Target sequence: MLSIDQLEFTGRELSRPECVLATRSGHLYTADARGGVAVIYPDGRTCLLAHRTESPWLIPNGIALMPDGTFLLAHLGNTSGGVFQLDGHGALKPFLEEVDGIPLPPTNFVGRDHKGNIWITVSTRQHPRHQAARADVADGFIVRIDEQGARIAAEGLGYTNECVVDPAGKHLFVNETFARRTSRFKLAENGTLTRTRNRHGVRPGRFS

Starting binder sequence: MDDDDFDDDLSDEEFEELMELAERVRDFLLEKFGKDKPNIVKFQFSRDPDSNSRVVQIFKSNSSSNQIIKVTYELS

This is the structural model for those sequences.
Amino acid sequence: MLSIDQLEFTGRELSRPECVLATRSGHLYTADARGGVAVIYPDGRTCLLAHRTESPWLIPNGIALMPDGTFLLAHLGNTSGGVFQLDGHGALKPFLEEVDGIPLPPTNFVGRDHKGNIWITVSTRQHPRHQAARADVADGFIVRIDEQGARIAAEGLGYTNECVVDPAGKHLFVNETFARRTSRFKLAENGTLTRTRNRHGVRPGRFS
Amino acid sequence: MDDDDFDDDLSDEEFEELMELAERVRDFLLEKFGKDKPNIVKFQFSRDPDSNSRVVQIFKSNSSSNQIIKVTYELS
Repeated sequence: MLSIDQLEFTGRELSRPECVLATRSGHLYTADARGGVAVIYPDGRTCLLAHRTESPWLIPNGIALMPDGTFLLAHLGNTSGGVFQLDGHGALKPFLEEVDGIPLPPTNFVGRDHKGNIWITVSTRQHPRHQAARADVADGFIVRIDEQGARIAAEGLGYTNECVVDPAGKHLFVNETFARRTSRFKLAENGTLTRTRNRHGVRPGRFS
Repeated sequence: MDDDDFDDDLSDEEFEELMELAERVRDFLLEKFGKDKPNIVKFQFSRDPDSNSRVVQIFKSNSSSNQIIKVTYELS
């Protein structure tokens, strides 16, 4: 049985740490509402890597680490979304702002699978987003980026939150916050997703 | 060996077991520390060099304290 003695607390003065990346070296990286990523060292020291601007606009939610040491940040804006790339000096550039002719709505999550494919989730197409805070809205979707480019890989989701590809690369799991389920997709080598299973309840990642 | 690749050795059954563990950890933390948003659970796997046991580190954001909660669990 899990006990409170097993809990450790780390990081200092984090701002809205919506997503955590952990590395083998013991470094943690979190989304940070100050416009970037908080870096948490193994000893608990914390520093901020942020895009600094006179008119802050970036609302980081999901984050991913790229092989070159840059970060992808999902922008969960009030009316706009997208994925942006932050380098080690705080410079920010667009990574994906539209897909299949659709400007990205406020964007929830971005992740990399073991093969280097990028997965992006859009919670809802509703505007404002709170209109989707009910079980009967199912207009969320998942974007895949691979060598063939970016495309909508799945849709009809009930407030799409975090997703993860299993280590073998055979399944994708996605949390649907207001449908209160985790959907399981079979993932084909060509990137095709086929829904195979739902599980009601809380899955790894954000609870809402 | 690349420690990030350790996850790639998990069977479907082992992955499902770890997902269930993550759910129990989330439920425990929500009971102990309230239901504040946002909360993220993330896994990190390694092996203890002495025992060769697999170690899972589970991470959750704690918006009340602006920190990350880490739970370390040893798999047999």

The target is a Pseudomonadota protein containing an SMP-30/gluconolactonase/LRE-like region. Its site spans a largely hydrophobic stretch from Leu2 to Leu28, a patch around Pro167 and Phe173, and several arginines near the C-terminus. The binder, a 76-residue minibinder, meets it with an acidic N-terminal loop, a helix and three strands. All structures and outcomes here are computed, not measured in the lab. Each mutant is compared with the template, the best design so far.

Is binding gained or reduced with asparagine 62 to glutamate, glutamine 67 to methionine and isoleucine 68 to tryptophan? Reduced, by prediction. In the template, Ile68 lies against the target's Leu14, Pro17, Val20 and Thr30, and its backbone hydrogen-bonds to target Thr10. Tryptophan may be too bulky there, but the mutant cannot be placed reliably, so the cause is uncertain.

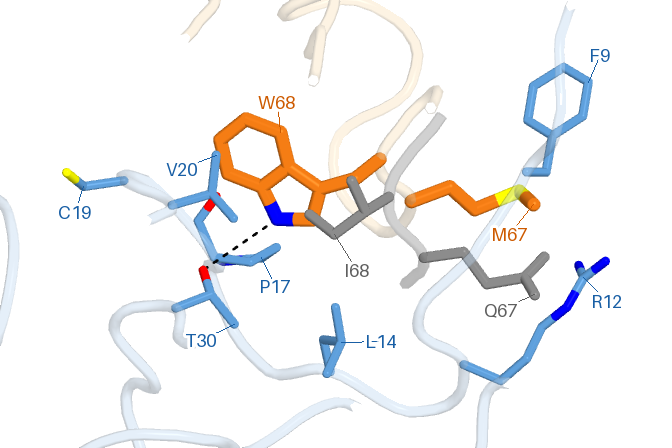
Isoleucine 68 to tryptophan and glutamine 67 to methionine near target Phe9, Leu14 and Val20, with old side chains gray, new ones orange and target residues blue. In every panel, a dashed line is a polar contact in that particular model; the text follows the consensus of the predictions, so the two can differ.

Do aspartate 5 to leucine, glutamate 16 to arginine and valine 41 to aspartate improve or worsen binding? They are predicted to improve it, and the mutant becomes the template. Leu5 now brushes the target's Leu21 and Leu65, Arg16 finds no lasting partner, and Asp41 sits beside the like-charged target Glu18. The gain may come from a shift in pose, which gives binder Asp4 a backbone hydrogen bond and Asp9 a salt bridge to target Arg24.

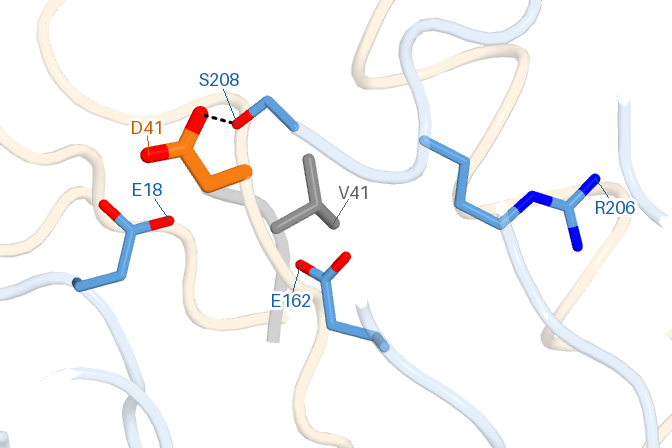
Valine 41 to aspartate near target Glu18, Glu162 and Arg206.

If you tried aspartate 41 to asparagine, serine 61 to valine and asparagine 62 to arginine, what would you anticipate? Essentially no change in predicted binding, so the template stays. Asn41 removes the repulsion with target Glu18, but Val61, though still touching target Pro17, cannot keep serine's hydrogen bond to its backbone. Arg62 makes no stable contact. Small effects may cancel.

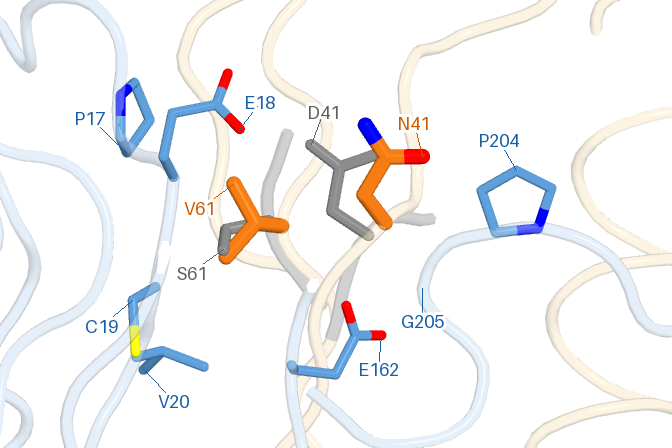
Aspartate 41 to asparagine and serine 61 to valine near target Pro17, Glu18 and Glu162.

How do phenylalanine 59 to isoleucine, asparagine 66 to phenylalanine and isoleucine 69 to threonine alter recognition of the target? Predicted recognition worsens greatly, with no dependable pose left. The old side chains all rest on nonpolar target residues: Phe59 on Val20, Ala22 and Leu28, Asn66 on Leu14, and Ile69 on Phe9. Threonine's hydroxyl may suit Phe9 poorly, but the three changes cannot be separated.

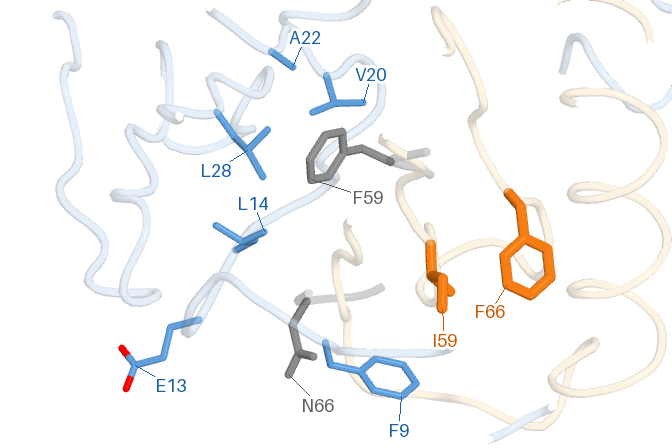
Asparagine 66 to phenylalanine and phenylalanine 59 to isoleucine near target Leu14, Val20 and Leu28.

Does the mutant with aspartate 4 to valine, aspartate 7 to asparagine and phenylalanine 28 to leucine enhance binding? Yes, in the prediction, and it becomes the template. Val4 leaves target Arg24 for Leu21, a natural partner for a nonpolar side chain, while Asn7 has no regular contact. Leu28 still covers the target's Leu2, Ser3 and Ile4. As the pose moves, binder Leu21, Val25 and Lys32 also settle against that N-terminal segment, which plausibly helps.

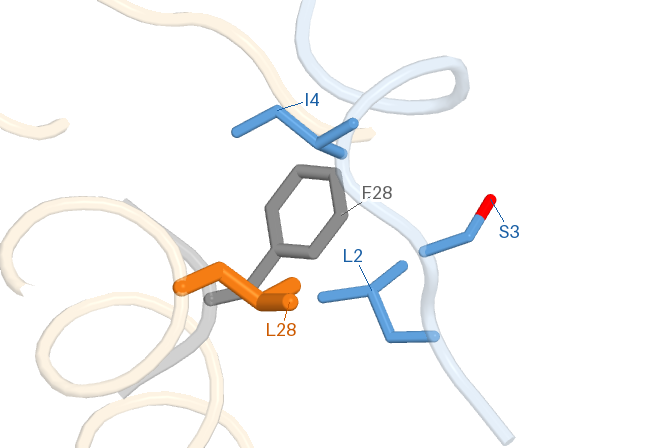
Phenylalanine 28 to leucine beside target Leu2, Ser3 and Ile4.

Is binding gained or reduced with aspartate 41 to isoleucine, glutamine 44 to histidine and asparagine 66 to glutamine? Reduced, as modelled, and the template is kept. Ile41 makes no lasting contact. His44 touches target Val20 without glutamine's hydrogen bond to its backbone, and Gln66 keeps a backbone bond to target Leu14 but not Glu13. The pose shifts and binder Lys42 loses its bond to target Glu18, so the cost may be spread around.

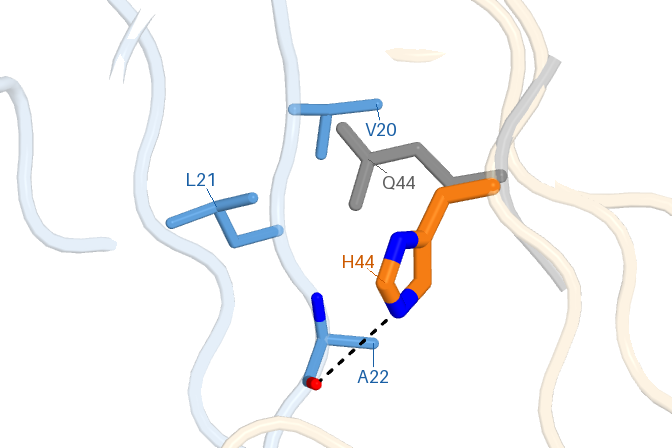
Glutamine 44 to histidine beside target Val20, Leu21 and Ala22.

Can you tell me whether phenylalanine 15 to methionine, leucine 28 to asparagine and serine 63 to asparagine improve or worsen binding? They are expected to worsen it, and are dropped. Position 15 only grazes the target either way, and Asn63 gains contact with target Arg16. Asn28, however, retains only Ile4 of leucine's three target partners. Since phenylalanine and leucine both cover that segment, a small polar amide is a plausible culprit.

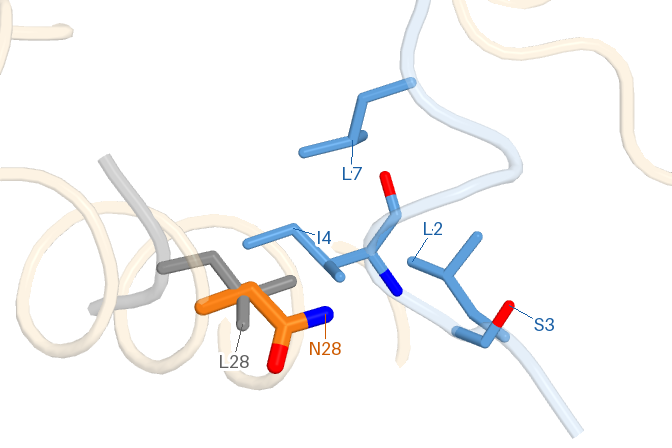
Leucine 28 to asparagine near target Leu2, Ser3, Ile4 and Leu7.

What would you anticipate from aspartate 3 to proline, aspartate 41 to glutamate and serine 63 to threonine? Essentially no change in computed binding, and the template stands. Pro3 forfeits a salt bridge to target Arg24, while Glu41 escapes the repulsion with target Glu18. None of the new residues holds a contact, suggesting that these positions contribute little in this pose.

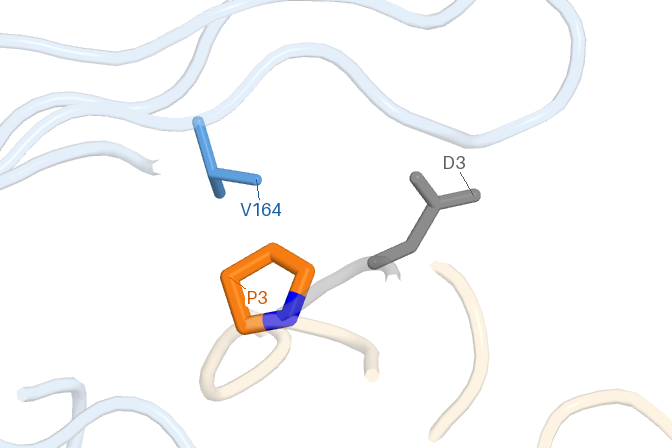
Aspartate 3 to proline, with target Val164.

How do arginine 24 to glutamate, phenylalanine 59 to alanine and isoleucine 69 to valine alter recognition? It improves in the prediction, giving a new template. Glu24 still touches target Leu2, and Val69 keeps isoleucine's nonpolar contacts with target Leu7 and Phe9. Ala59 leaves phenylalanine's partners for target Pro17 and Glu18. Its small size may allow the accompanying shift, in which binder Asp3 and Phe6 reach target Arg112 and binder Leu5 meets target Arg24.

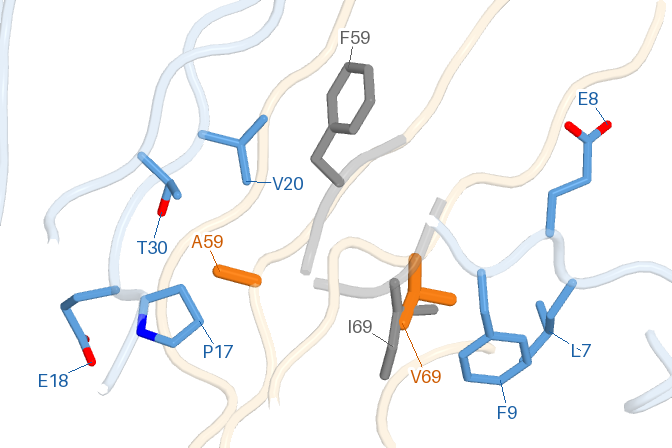
Phenylalanine 59 to alanine and isoleucine 69 to valine near target Leu7, Phe9, Pro17 and Glu18.

Does the mutant with glutamine 44 to histidine, asparagine 66 to proline and lysine 70 to arginine enhance binding? Yes, predicted binding rises, and all three carry forward. His44 adds target Leu21 to its contacts with Val20 and Ala22, so its earlier poor showing may reflect its companions or the pose. Pro66 gives up a hydrogen bond but stays against target Leu14 and Pro17, which suit its nonpolar ring. Arg70 adds a salt bridge to the existing backbone pairing with target Glu8.

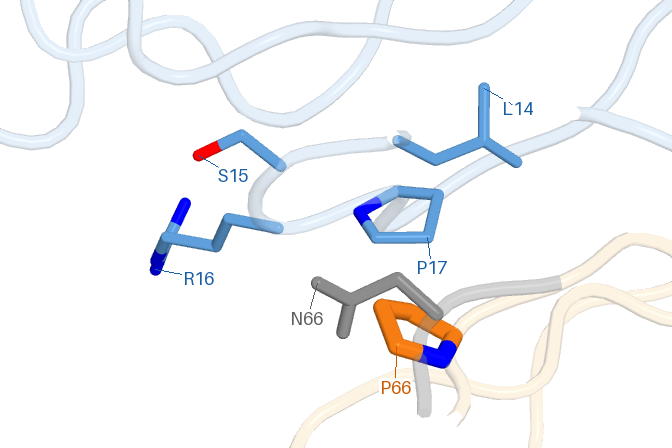
Asparagine 66 to proline beside target Leu14 and Pro17.

Is binding gained or reduced with aspartate 8 to glutamate, glutamate 20 to aspartate and glutamate 23 to glutamine? Reduced, by computation, so the template remains. Glu8 touches target His114 as before. Neutral Gln23 loses the salt bridge to target Arg203, and although Asp20 takes it over, that apparently does not compensate. Binder Phe15 also slips off target Val164.

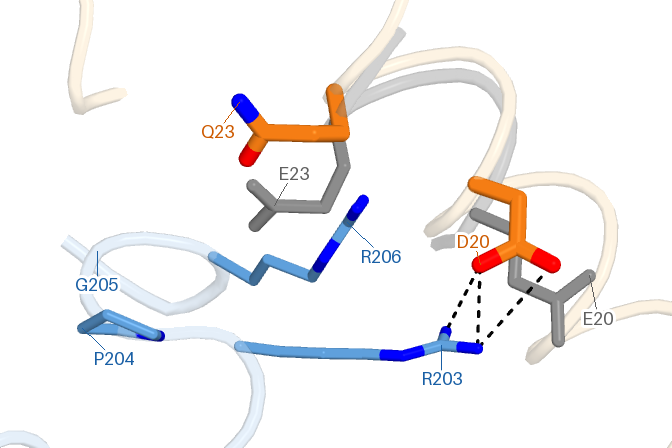
Glutamate 23 to glutamine and glutamate 20 to aspartate near target Arg203 and Arg206.

Do phenylalanine 6 to leucine, aspartate 41 to glycine and isoleucine 68 to glutamate improve or worsen binding? They worsen it sharply in the model and are discarded. Leu6 keeps target His114 but loses Arg112 and Asp113, while Gly41 gains a backbone hydrogen bond to target Arg206. Glu68 loses both the backbone pairing with target Thr10 and the packing against Val20, Leu28 and Thr30. A charge on this largely nonpolar patch is the likeliest problem.

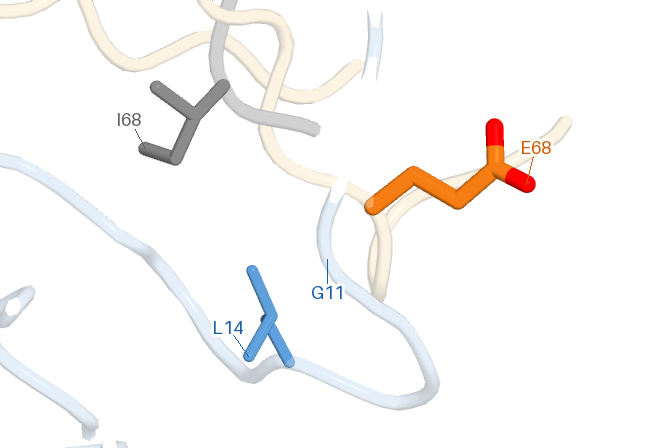
Isoleucine 68 to glutamate near target Gly11 and Leu14.

If you tried glutamate 14 to aspartate, glutamate 20 to aspartate and phenylalanine 45 to methionine, what would you anticipate? A decline in predicted binding, leaving the template in place. Positions 14 and 45 have no stable target contact before or after, and Asp20 gains a salt bridge to target Arg206. Binder Lys42 loses its bridge to target Glu18 and Ala59 leaves target Val20, but the changed residues' own contacts do not explain the result.

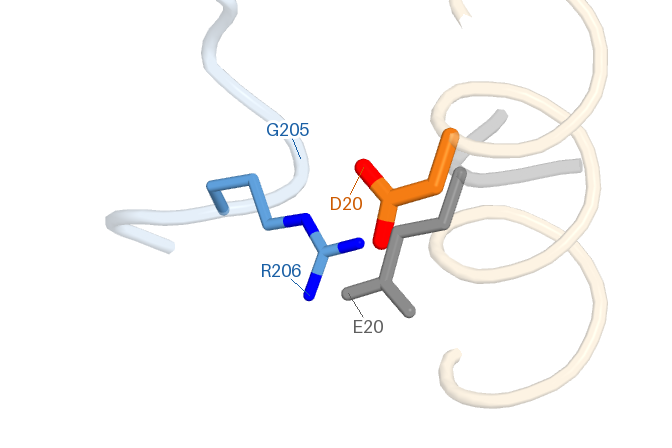
Glutamate 20 to aspartate near target Gly205 and Arg206.

How do leucine 10 to methionine, arginine 16 to glutamate and lysine 60 to glutamine alter recognition? Modelled recognition becomes far worse, and the template is retained. Glu16 gains a salt bridge to target Arg199, but Met10 loses a faint contact with target Pro167, and Gln60 only skims target Phe9, where lysine's long chain rested. Binder Asn7 also lets go of target Val165 and Pro167. Loosening at two separate patches may outweigh the new bridge.

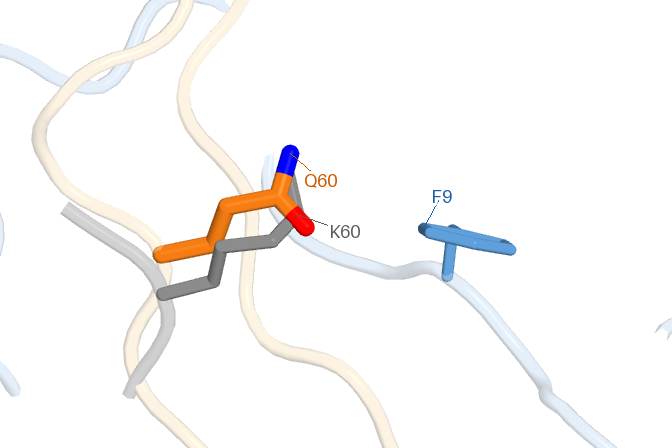
Lysine 60 to glutamine beside target Phe9.

Does the mutant with arginine 16 to glutamate, glutamate 20 to aspartate and valine 25 to alanine enhance binding? Yes, it is predicted to, and all three are kept. Glu16 and Asp20 replace unengaged residues and both form salt bridges to target Arg199, while binder Met19 settles against Arg199 and Phe173. Ala25 touches target Leu2 and Leu7 more lightly than valine does. Each acidic change also appears in a poorer mutant, so the benefit may depend on their pairing or on the room alanine leaves.

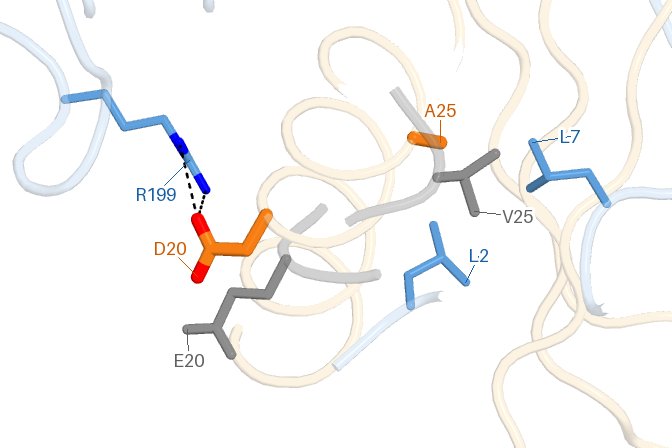
Valine 25 to alanine and glutamate 20 to aspartate, with target Leu2, Leu7 and Arg199.

This last mutant is the best overall, with a confidently modelled interface and predicted binding far better than the start.

Final binder sequence: MDDVLFNDDLSDEEFEELMDLAEEARDLLLEKFGKDKPNIDKFHFSRDPDSNSRVVQIAKSNSSSPQIVRVTYELS

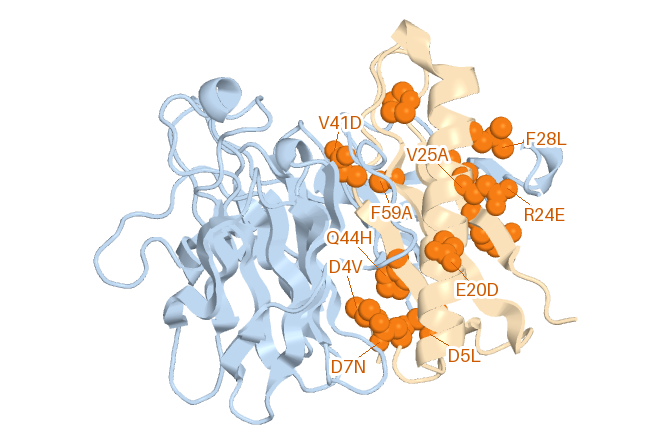
The final complex, with the target pale blue, the binder pale orange and side chains that differ from the start as orange spheres.

What does this target want from a binder? The predictions favor a strand that pairs with target Glu8 and Thr10, carrying isoleucine at binder position 68, a nonpolar residue at 69 and arginine at 70. They favor hydrophobic helix residues at 28 and 29 against the target's N-terminal segment, and at 15 and 19 against its Phe173. Acids at binder positions 16, 20 and 23 complement target Arg199, Arg203 and Arg206. The best design also uses binder Leu5 and Phe6 to hold down its loop, His44, a small Ala59 and Pro66 along target residues 17 to 22, and Lys60 against target Phe9.

The predictions argue against bulk or charge at binder position 68, polar residues at 28 or 69, and glutamine at 23 or 60. Because every mutant combines several changes, these preferences are inferences, and a new salt bridge alone does not guarantee a predicted gain.